A phenylalanine on a loop stood out in this site on the Nocardia DNA-directed RNA polymerase subunit beta, among prolines, histidines and charged residues. The binder was an antibody Fv, numbered here sequentially along each chain.

Target, possibly a single domain: MTAPTPPVPLGDTPPTRCAFYRRVCDLPARIDPPELGRIIVRADHIAALVMPSALGRAVHADLQHCHRLDAVPATGPVLAHPRSGRWTFLIRPDLPDDTALFTEMFRLDITITRPGATLALPSPTDRGEHFRRWIHLPHNPFRPSGLTVLDSLRACTARTGWLRTPITGPRP

Starting Fv: VH: QVQLVQSGAEVKKPGASVKVSCKAFGYTSNSYHMHWVRQAPGQGLEWVGWILFIIGTTNYAQKFQGRVTMTRDTSISTAYMELSRLRSDDTAVYYCARYSLNRKEAKPHQYWGQGTMVTVSS VL: DIQMTQSPSSVSASVGDRVTIACRASQSVGGYVNWYQQRPGKAPQLLIYAANTLQSGVPSRFSGSGSGTDFTLTINSLQPEDFATYYCQQTSSTTRTFGGGTKLEIK

The two are predicted to dock like this:
């Protein structure tokens, strides 16, 4: 006889969770495939910045600090993928279509979601410590500007030396 | 440069409601909190609450729960604060304020409206 | 809501004096206290944020200190333009609260 699972909200099933994402969070989520209860959203009217978890922790902490200084309205939704070691920051789709920006992000191991990309959201069927989970659960439709999160991650990488180790590749 | 312009003075009877407006000029971003702060004559500052302009979520001081409603109209960059069931001790100047700390500039930015006097008298 | 208790409620001082104003929070607010100056008939102006960081354009005679529950604003070498009322405000909670204010009168 196993110990009881920690309580989940009454009526927390893939359909009710998906309805919560749609109605409360303004995330156009759907269950796909229905028999597995997997919840996804397409990046059409939302976007995301996906980064290594160490940088994600620093950026999340920086945004919380800025919020307490009234410098940003909120930190926004953040989820983790423990198996890949990456954190996903949901943002408004307002980042410029700029080759230099994409190059900068690539060098930092940061992905900007492309329009139409599929994002998996936490589902009640996701159990255990190795599944995706919310670091900061959305409670309303708010998502920060991508520029706000970009500014934070640039500040964090400058302070922490994320690029401090020189590339010491072979010389001709 | 942001400027906040508030609606004019109001005189109300006890039991009535008042709705104060605050229109933002010169800046178009909707990702900020608009704060409301009041000050009774000869008294200190009292935080009433804020509204997150882009999505309309609110947070109110405990004292005003159930009597205050903050709304906004993003199409005209205007925030509103409505206080109901007015009492004589609601007589005060009501300020709107928006503040941020811009990392790229060395200077934080705080913008305050001119204040709206609300008088509650029988 | 976090209560902010400010003392003294008023103080009289001469030009050139050092003045210290205290603010105590009912629970820890970390370093998240702002200080405001309000001149008669005017909206408040931010002097100090994050307990000890001067707002741009604020004279260096103003300083802030403290963390947790106890905070101070200090004005060194008081000037005539410093005649005003001063408020602390905690921003640690999403529900902000002001202290009761300190009226500074110049003798």

All structures and effects on binding came from computational prediction, not measurement. Each variant was built on and compared with the template, the best design up to that point.

The first variant combined heavy-chain Y99T + light-chain T53I. The tyrosine, in CDR-H3, had rested against target D70, while the CDR-L2 threonine had no stable contact. Predicted affinity increased, and the pair entered the template. Heavy-chain T99 still met D70, now joined by heavy-chain H35, although light-chain R96 lost its hydrogen bond to the target H67 backbone. The smaller side chain may have made room around the aspartate, but neither replacement was tested alone.

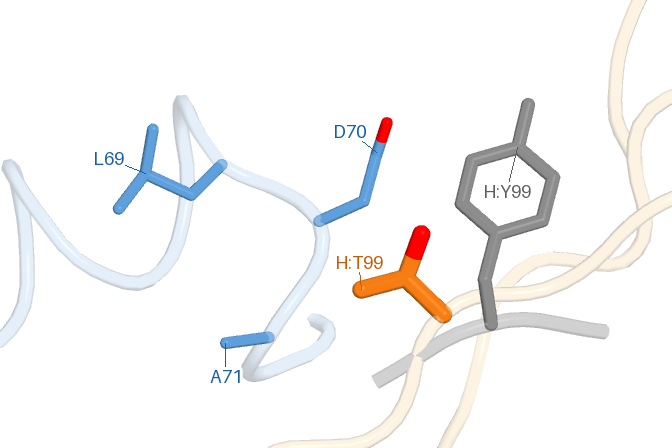
Heavy-chain Y99T beside target L69, D70 and A71, with the old side chain gray, the new one orange and target residues blue. Dashes in these pictures mark polar contacts in a single prediction; the text counts only contacts that most of the models share.

Heavy-chain S31E replaced a CDR-H1 serine that lay against target P73. This variant was predicted to bind much more tightly and became the template. In a shifted pose, the glutamate formed a salt bridge with target R92, hydrogen-bonded to the S145 backbone and touched P73, F142 and P144. Its length and negative charge probably let it engage arginine and backbone together.

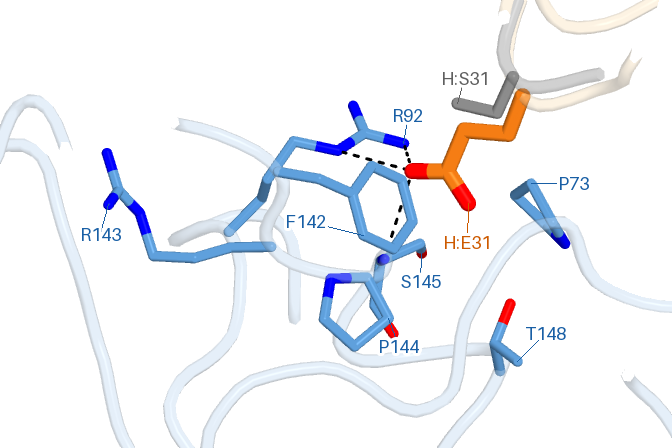
Heavy-chain S31E among target P73, R92, F142, P144 and S145.

Nearby, heavy-chain H33N exchanged a histidine that hydrogen-bonded to target D70 and the P73 backbone. Predicted affinity was higher, and the replacement was kept. Asparagine preserved the bond and packing at P73 but gave up D70, while light-chain S92 gained a backbone hydrogen bond to target R68. A compact amide may have fitted beside the proline more easily than a ring.

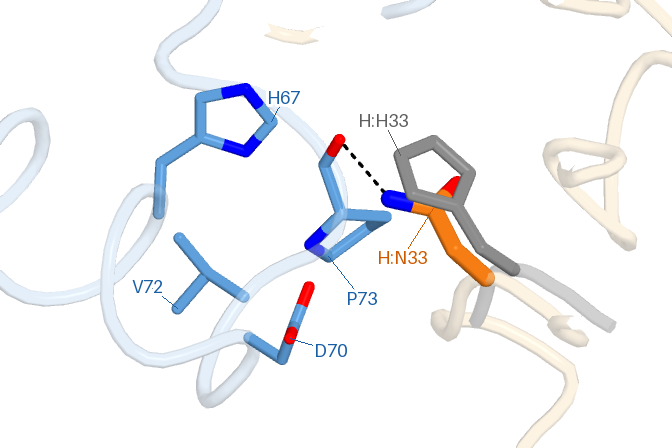
Heavy-chain H33N with target H67, D70, V72 and P73.

Light-chain S92R altered the CDR-L3 serine whose backbone bonded to target R68. Predicted affinity was essentially unchanged, so the template stood. The new arginine lay along R68, where added packing may have offset repulsion between like charges.

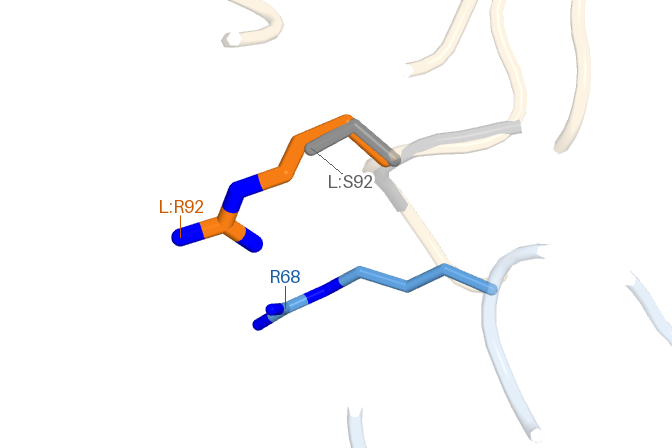
Light-chain S92R next to target R68.

In CDR-H2, heavy-chain I55D replaced an isoleucine resting on target N140 and F142. Predicted affinity decreased sharply, and the variant was set aside. The pose shifted, and the aspartate only grazed F142. A short, charged group was probably a poor cover for the aromatic ring.

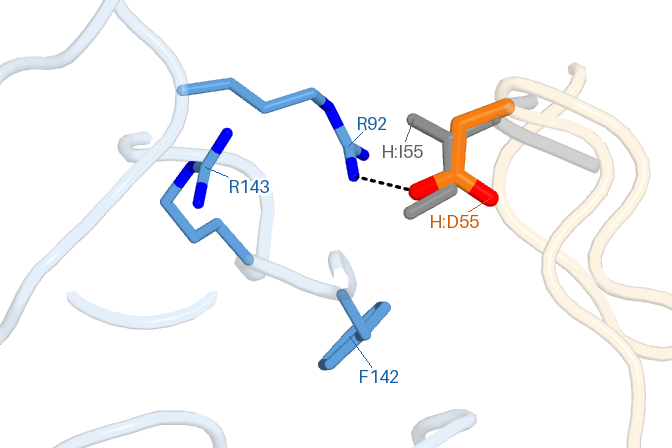
Heavy-chain I55D near target R92, F142 and R143.

Heavy-chain E31S + L101I changed the glutamate paired with target R92 and a CDR-H3 leucine touching target A71. The combination was computed to be strongly unfavorable and was dropped. Isoleucine still met A71, whereas serine, in a shifted pose, offered just a hydrogen bond to R92. Given the earlier single replacement at heavy-chain position 31, losing the glutamate was the likelier cause.

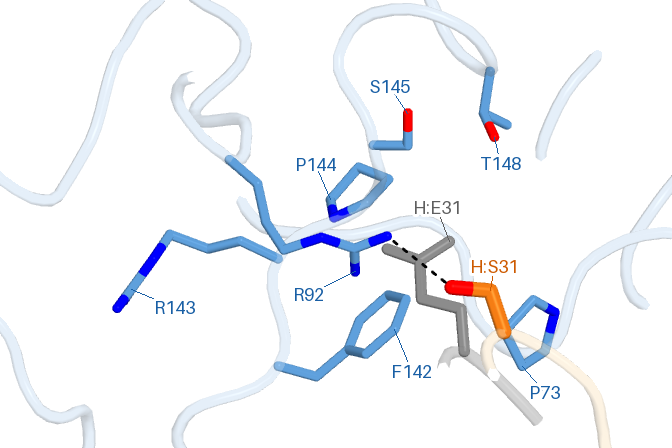
Heavy-chain E31S with target P73, R92, P144 and S145.

Heavy-chain I55Y put an aromatic ring in place of the isoleucine on target N140 and F142. It was predicted to bind more weakly, and isoleucine stayed. Tyrosine reached target P141 and F142, but the pose moved, separating heavy-chain I54 from F142 and costing heavy-chain E31 its bond to target S145. The ring may have been too bulky to preserve the neighboring contacts.

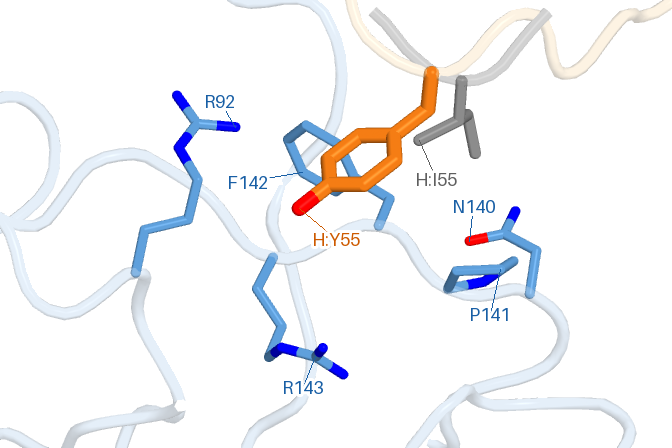
Heavy-chain I55Y beside target N140, P141 and F142.

Next came heavy-chain L52Y + light-chain Y32Q. The CDR-H2 leucine had touched target P73 and F142; the CDR-L1 tyrosine had hydrogen-bonded to target H65 and lain against H65, R68 and L69. Predicted affinity was far lower, and neither replacement was retained. The Fv adopted a different pose, with heavy-chain Y52 bonding to target T148 and the S145 backbone, and light-chain Q32 to target H67. Either added bulk on the heavy chain or lost aromatic packing on the light chain could have been responsible.

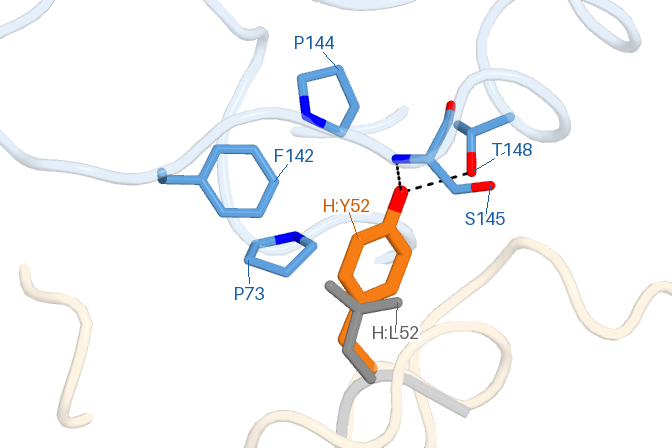
Heavy-chain L52Y among target P73, F142, P144, S145 and T148.

Heavy-chain R103Y + light-chain S92D replaced a CDR-H3 arginine salt-bridged to target D151 and the serine bonded to target R68. The pair was computed to be about neutral and was not adopted. Tyrosine hydrogen-bonded to target D62 and rested on the helical D151, S152 and A155, while the aspartate paired with R68. These contacts may simply have compensated for those surrendered.

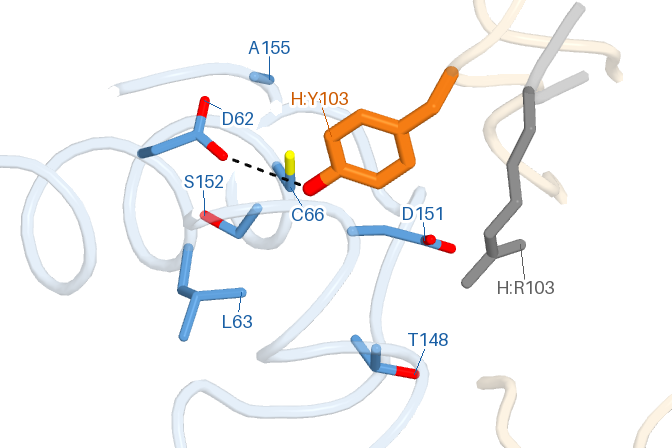
Heavy-chain R103Y facing target D62, D151, S152 and A155.

Heavy-chain L52I + P108I changed the leucine on target P73 and F142 and a CDR-H3 proline that brushed target L69. Together they were expected to enhance affinity, and both joined the template. Heavy-chain I52 retained only F142, and I108 had no lasting contact. As the pose shifted, heavy-chain R103 switched its salt bridge from target D151 to D62 and reached S152. The contacts did not clearly explain the gain or assign it to either replacement.

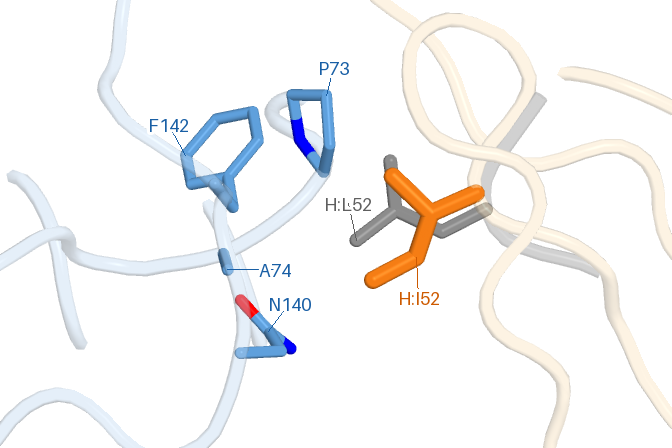
Heavy-chain L52I near target P73, N140 and F142.

Heavy-chain I55K introduced a positive charge where isoleucine now covered target N140, P141 and F142. The variant was predicted to bind far more weakly and was discarded. Lysine kept only F142, and in the shifted pose heavy-chain E31 lost its bond to target S145. Since both charges had fared poorly, this patch appeared to prefer a nonpolar partner.

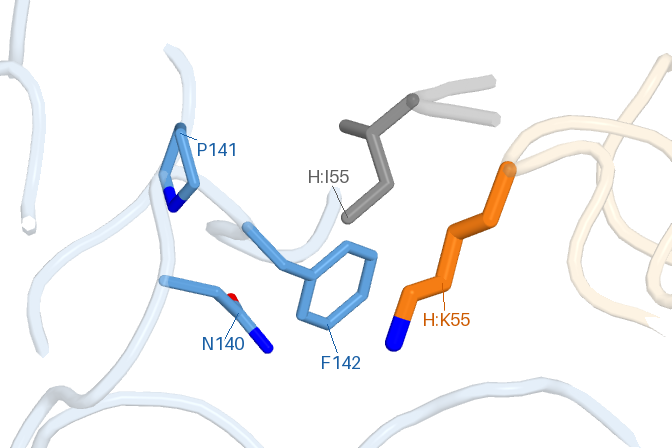
Heavy-chain I55K with target N140, P141 and F142.

Heavy-chain H35Y + light-chain I53P replaced a CDR-H1 histidine hydrogen-bonded to target D70 and an isoleucine without a consistent partner. Predicted affinity stayed about level, leaving the template unchanged. Tyrosine traded the hydrogen bond for packing against D70, perhaps an even exchange, and proline likewise found no stable contact.

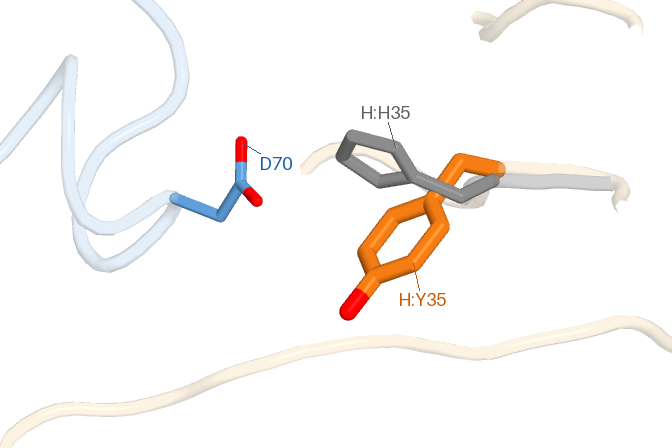
Heavy-chain H35Y beside target D70.

In heavy-chain Y32W + light-chain R96E, the original CDR-H1 tyrosine had scarcely reached target P73, whereas the CDR-L3 arginine had bonded to target D70 and the H67 backbone. Predicted affinity decreased greatly, and the template was retained. The Fv sat differently, with the glutamate hydrogen-bonding to target H139 and N140 and the tryptophan grazing V24. Reversing the charge opposite D70 was a plausible cause, though the tryptophan could have contributed.

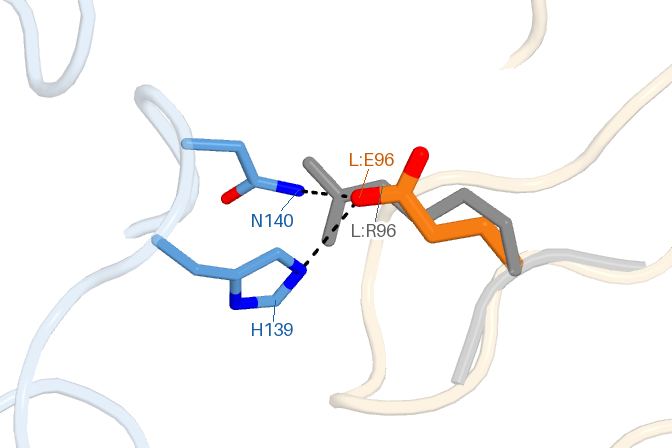
Light-chain R96E with target H139 and N140.

Heavy-chain I55N + light-chain R96S placed neutral polar groups where isoleucine had covered target N140 to F142 and arginine had held D70 and H67. This pair was expected to reduce affinity substantially and was not kept. The pose shifted, asparagine only skimmed F142, and serine made no steady contact. Lost nonpolar packing and a lost salt bridge may both have mattered.

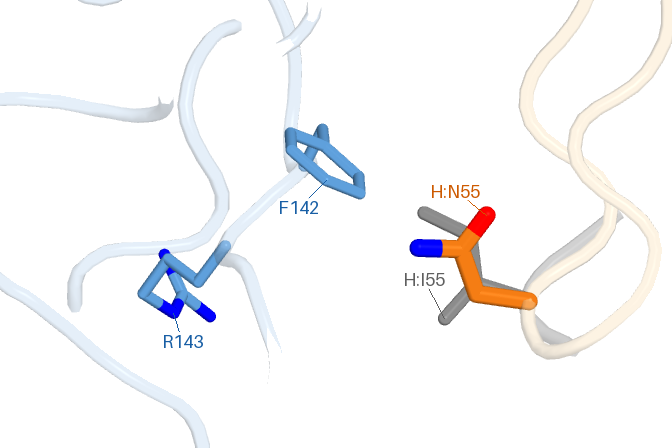
Heavy-chain I55N near target F142 and R143.

Light-chain S92K again changed the serine whose backbone bonded to target R68. Predicted affinity hardly moved, and serine remained. Lysine lay against R68 despite their like charges, much as arginine had, suggesting that side-chain charge counted for little here.

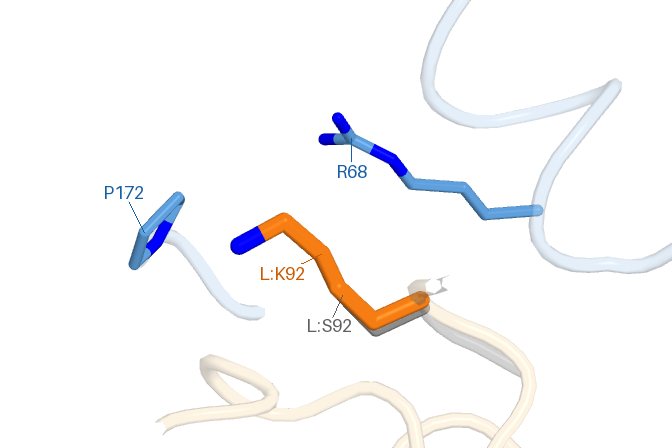
Light-chain S92K with target R68 and P172.

Heavy-chain I54L + R103L replaced a CDR-H2 isoleucine on target F142 and the arginine that paired with target D62 and touched D151 and S152. The combination was computed to be unfavorable and was left out. Heavy-chain L54 met target R92 instead, and heavy-chain L103 kept only D151. Losing a polar partner for the acidic helices may have hurt, although the replacements were not separated.

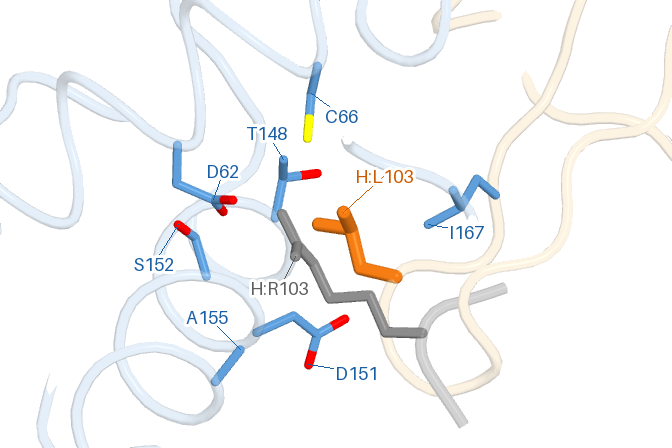
Heavy-chain R103L facing target D62, D151 and S152.

Heavy-chain I54Y changed the same isoleucine on target F142 by itself. It was predicted to bind about as tightly as the template, which stood. Tyrosine leaned on target R92, and heavy-chain E31 gained packing with target S145. Contact with F142 from this position therefore seemed replaceable.

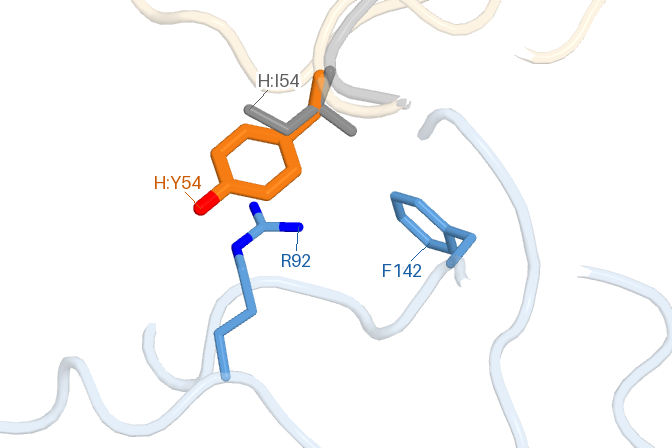
Heavy-chain I54Y beside target R92 and F142.

The best design overall carried heavy-chain S31E + H33N + L52I + Y99T + P108I and light-chain T53I. Its interface was modelled with confidence, and its predicted affinity was far higher than that of the starting Fv.

Best design: VH: QVQLVQSGAEVKKPGASVKVSCKAFGYTSNEYNMHWVRQAPGQGLEWVGWIIFIIGTTNYAQKFQGRVTMTRDTSISTAYMELSRLRSDDTAVYYCARTSLNRKEAKIHQYWGQGTMVTVSS VL: DIQMTQSPSSVSASVGDRVTIACRASQSVGGYVNWYQQRPGKAPQLLIYAANILQSGVPSRFSGSGSGTDFTLTINSLQPEDFATYYCQQTSSTTRTFGGGTKLEIK

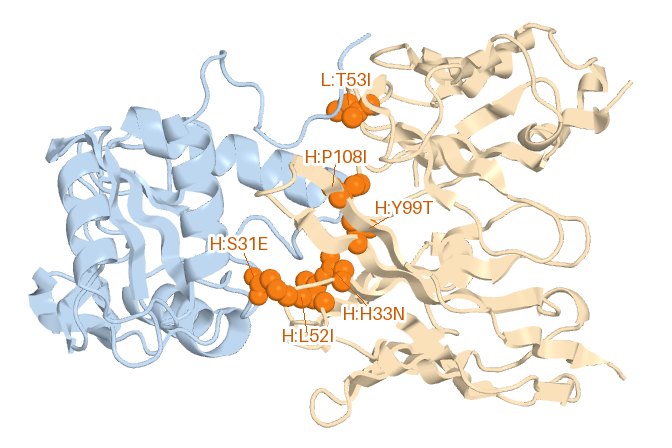
The whole final complex, with the target pale blue, the binder pale orange and side chains that differ from the start as orange spheres.

Against this target, the predictions most clearly favored glutamate at heavy-chain 31, reaching target R92 and the S145 backbone, and a compact nonpolar isoleucine at heavy-chain 55, covering target N140 to F142. They also preferred asparagine to histidine at heavy-chain 33, beside target P73.

Evidence from paired replacements was less direct. It supported an aliphatic residue at heavy-chain 52 against target F142, a small one at heavy-chain 99 and arginine at light-chain 96 around target D70, tyrosine at light-chain 32 against target H65, R68 and L69, and a long hydrogen-bond donor at heavy-chain 103 near target D62 and D151. Heavy-chain 35 and 54 and light-chain 53 and 92 appeared more tolerant. The predictions favored avoiding charged or bulky residues at heavy-chain 55, serine at heavy-chain 31, and combinations that removed light-chain Y32 or R96.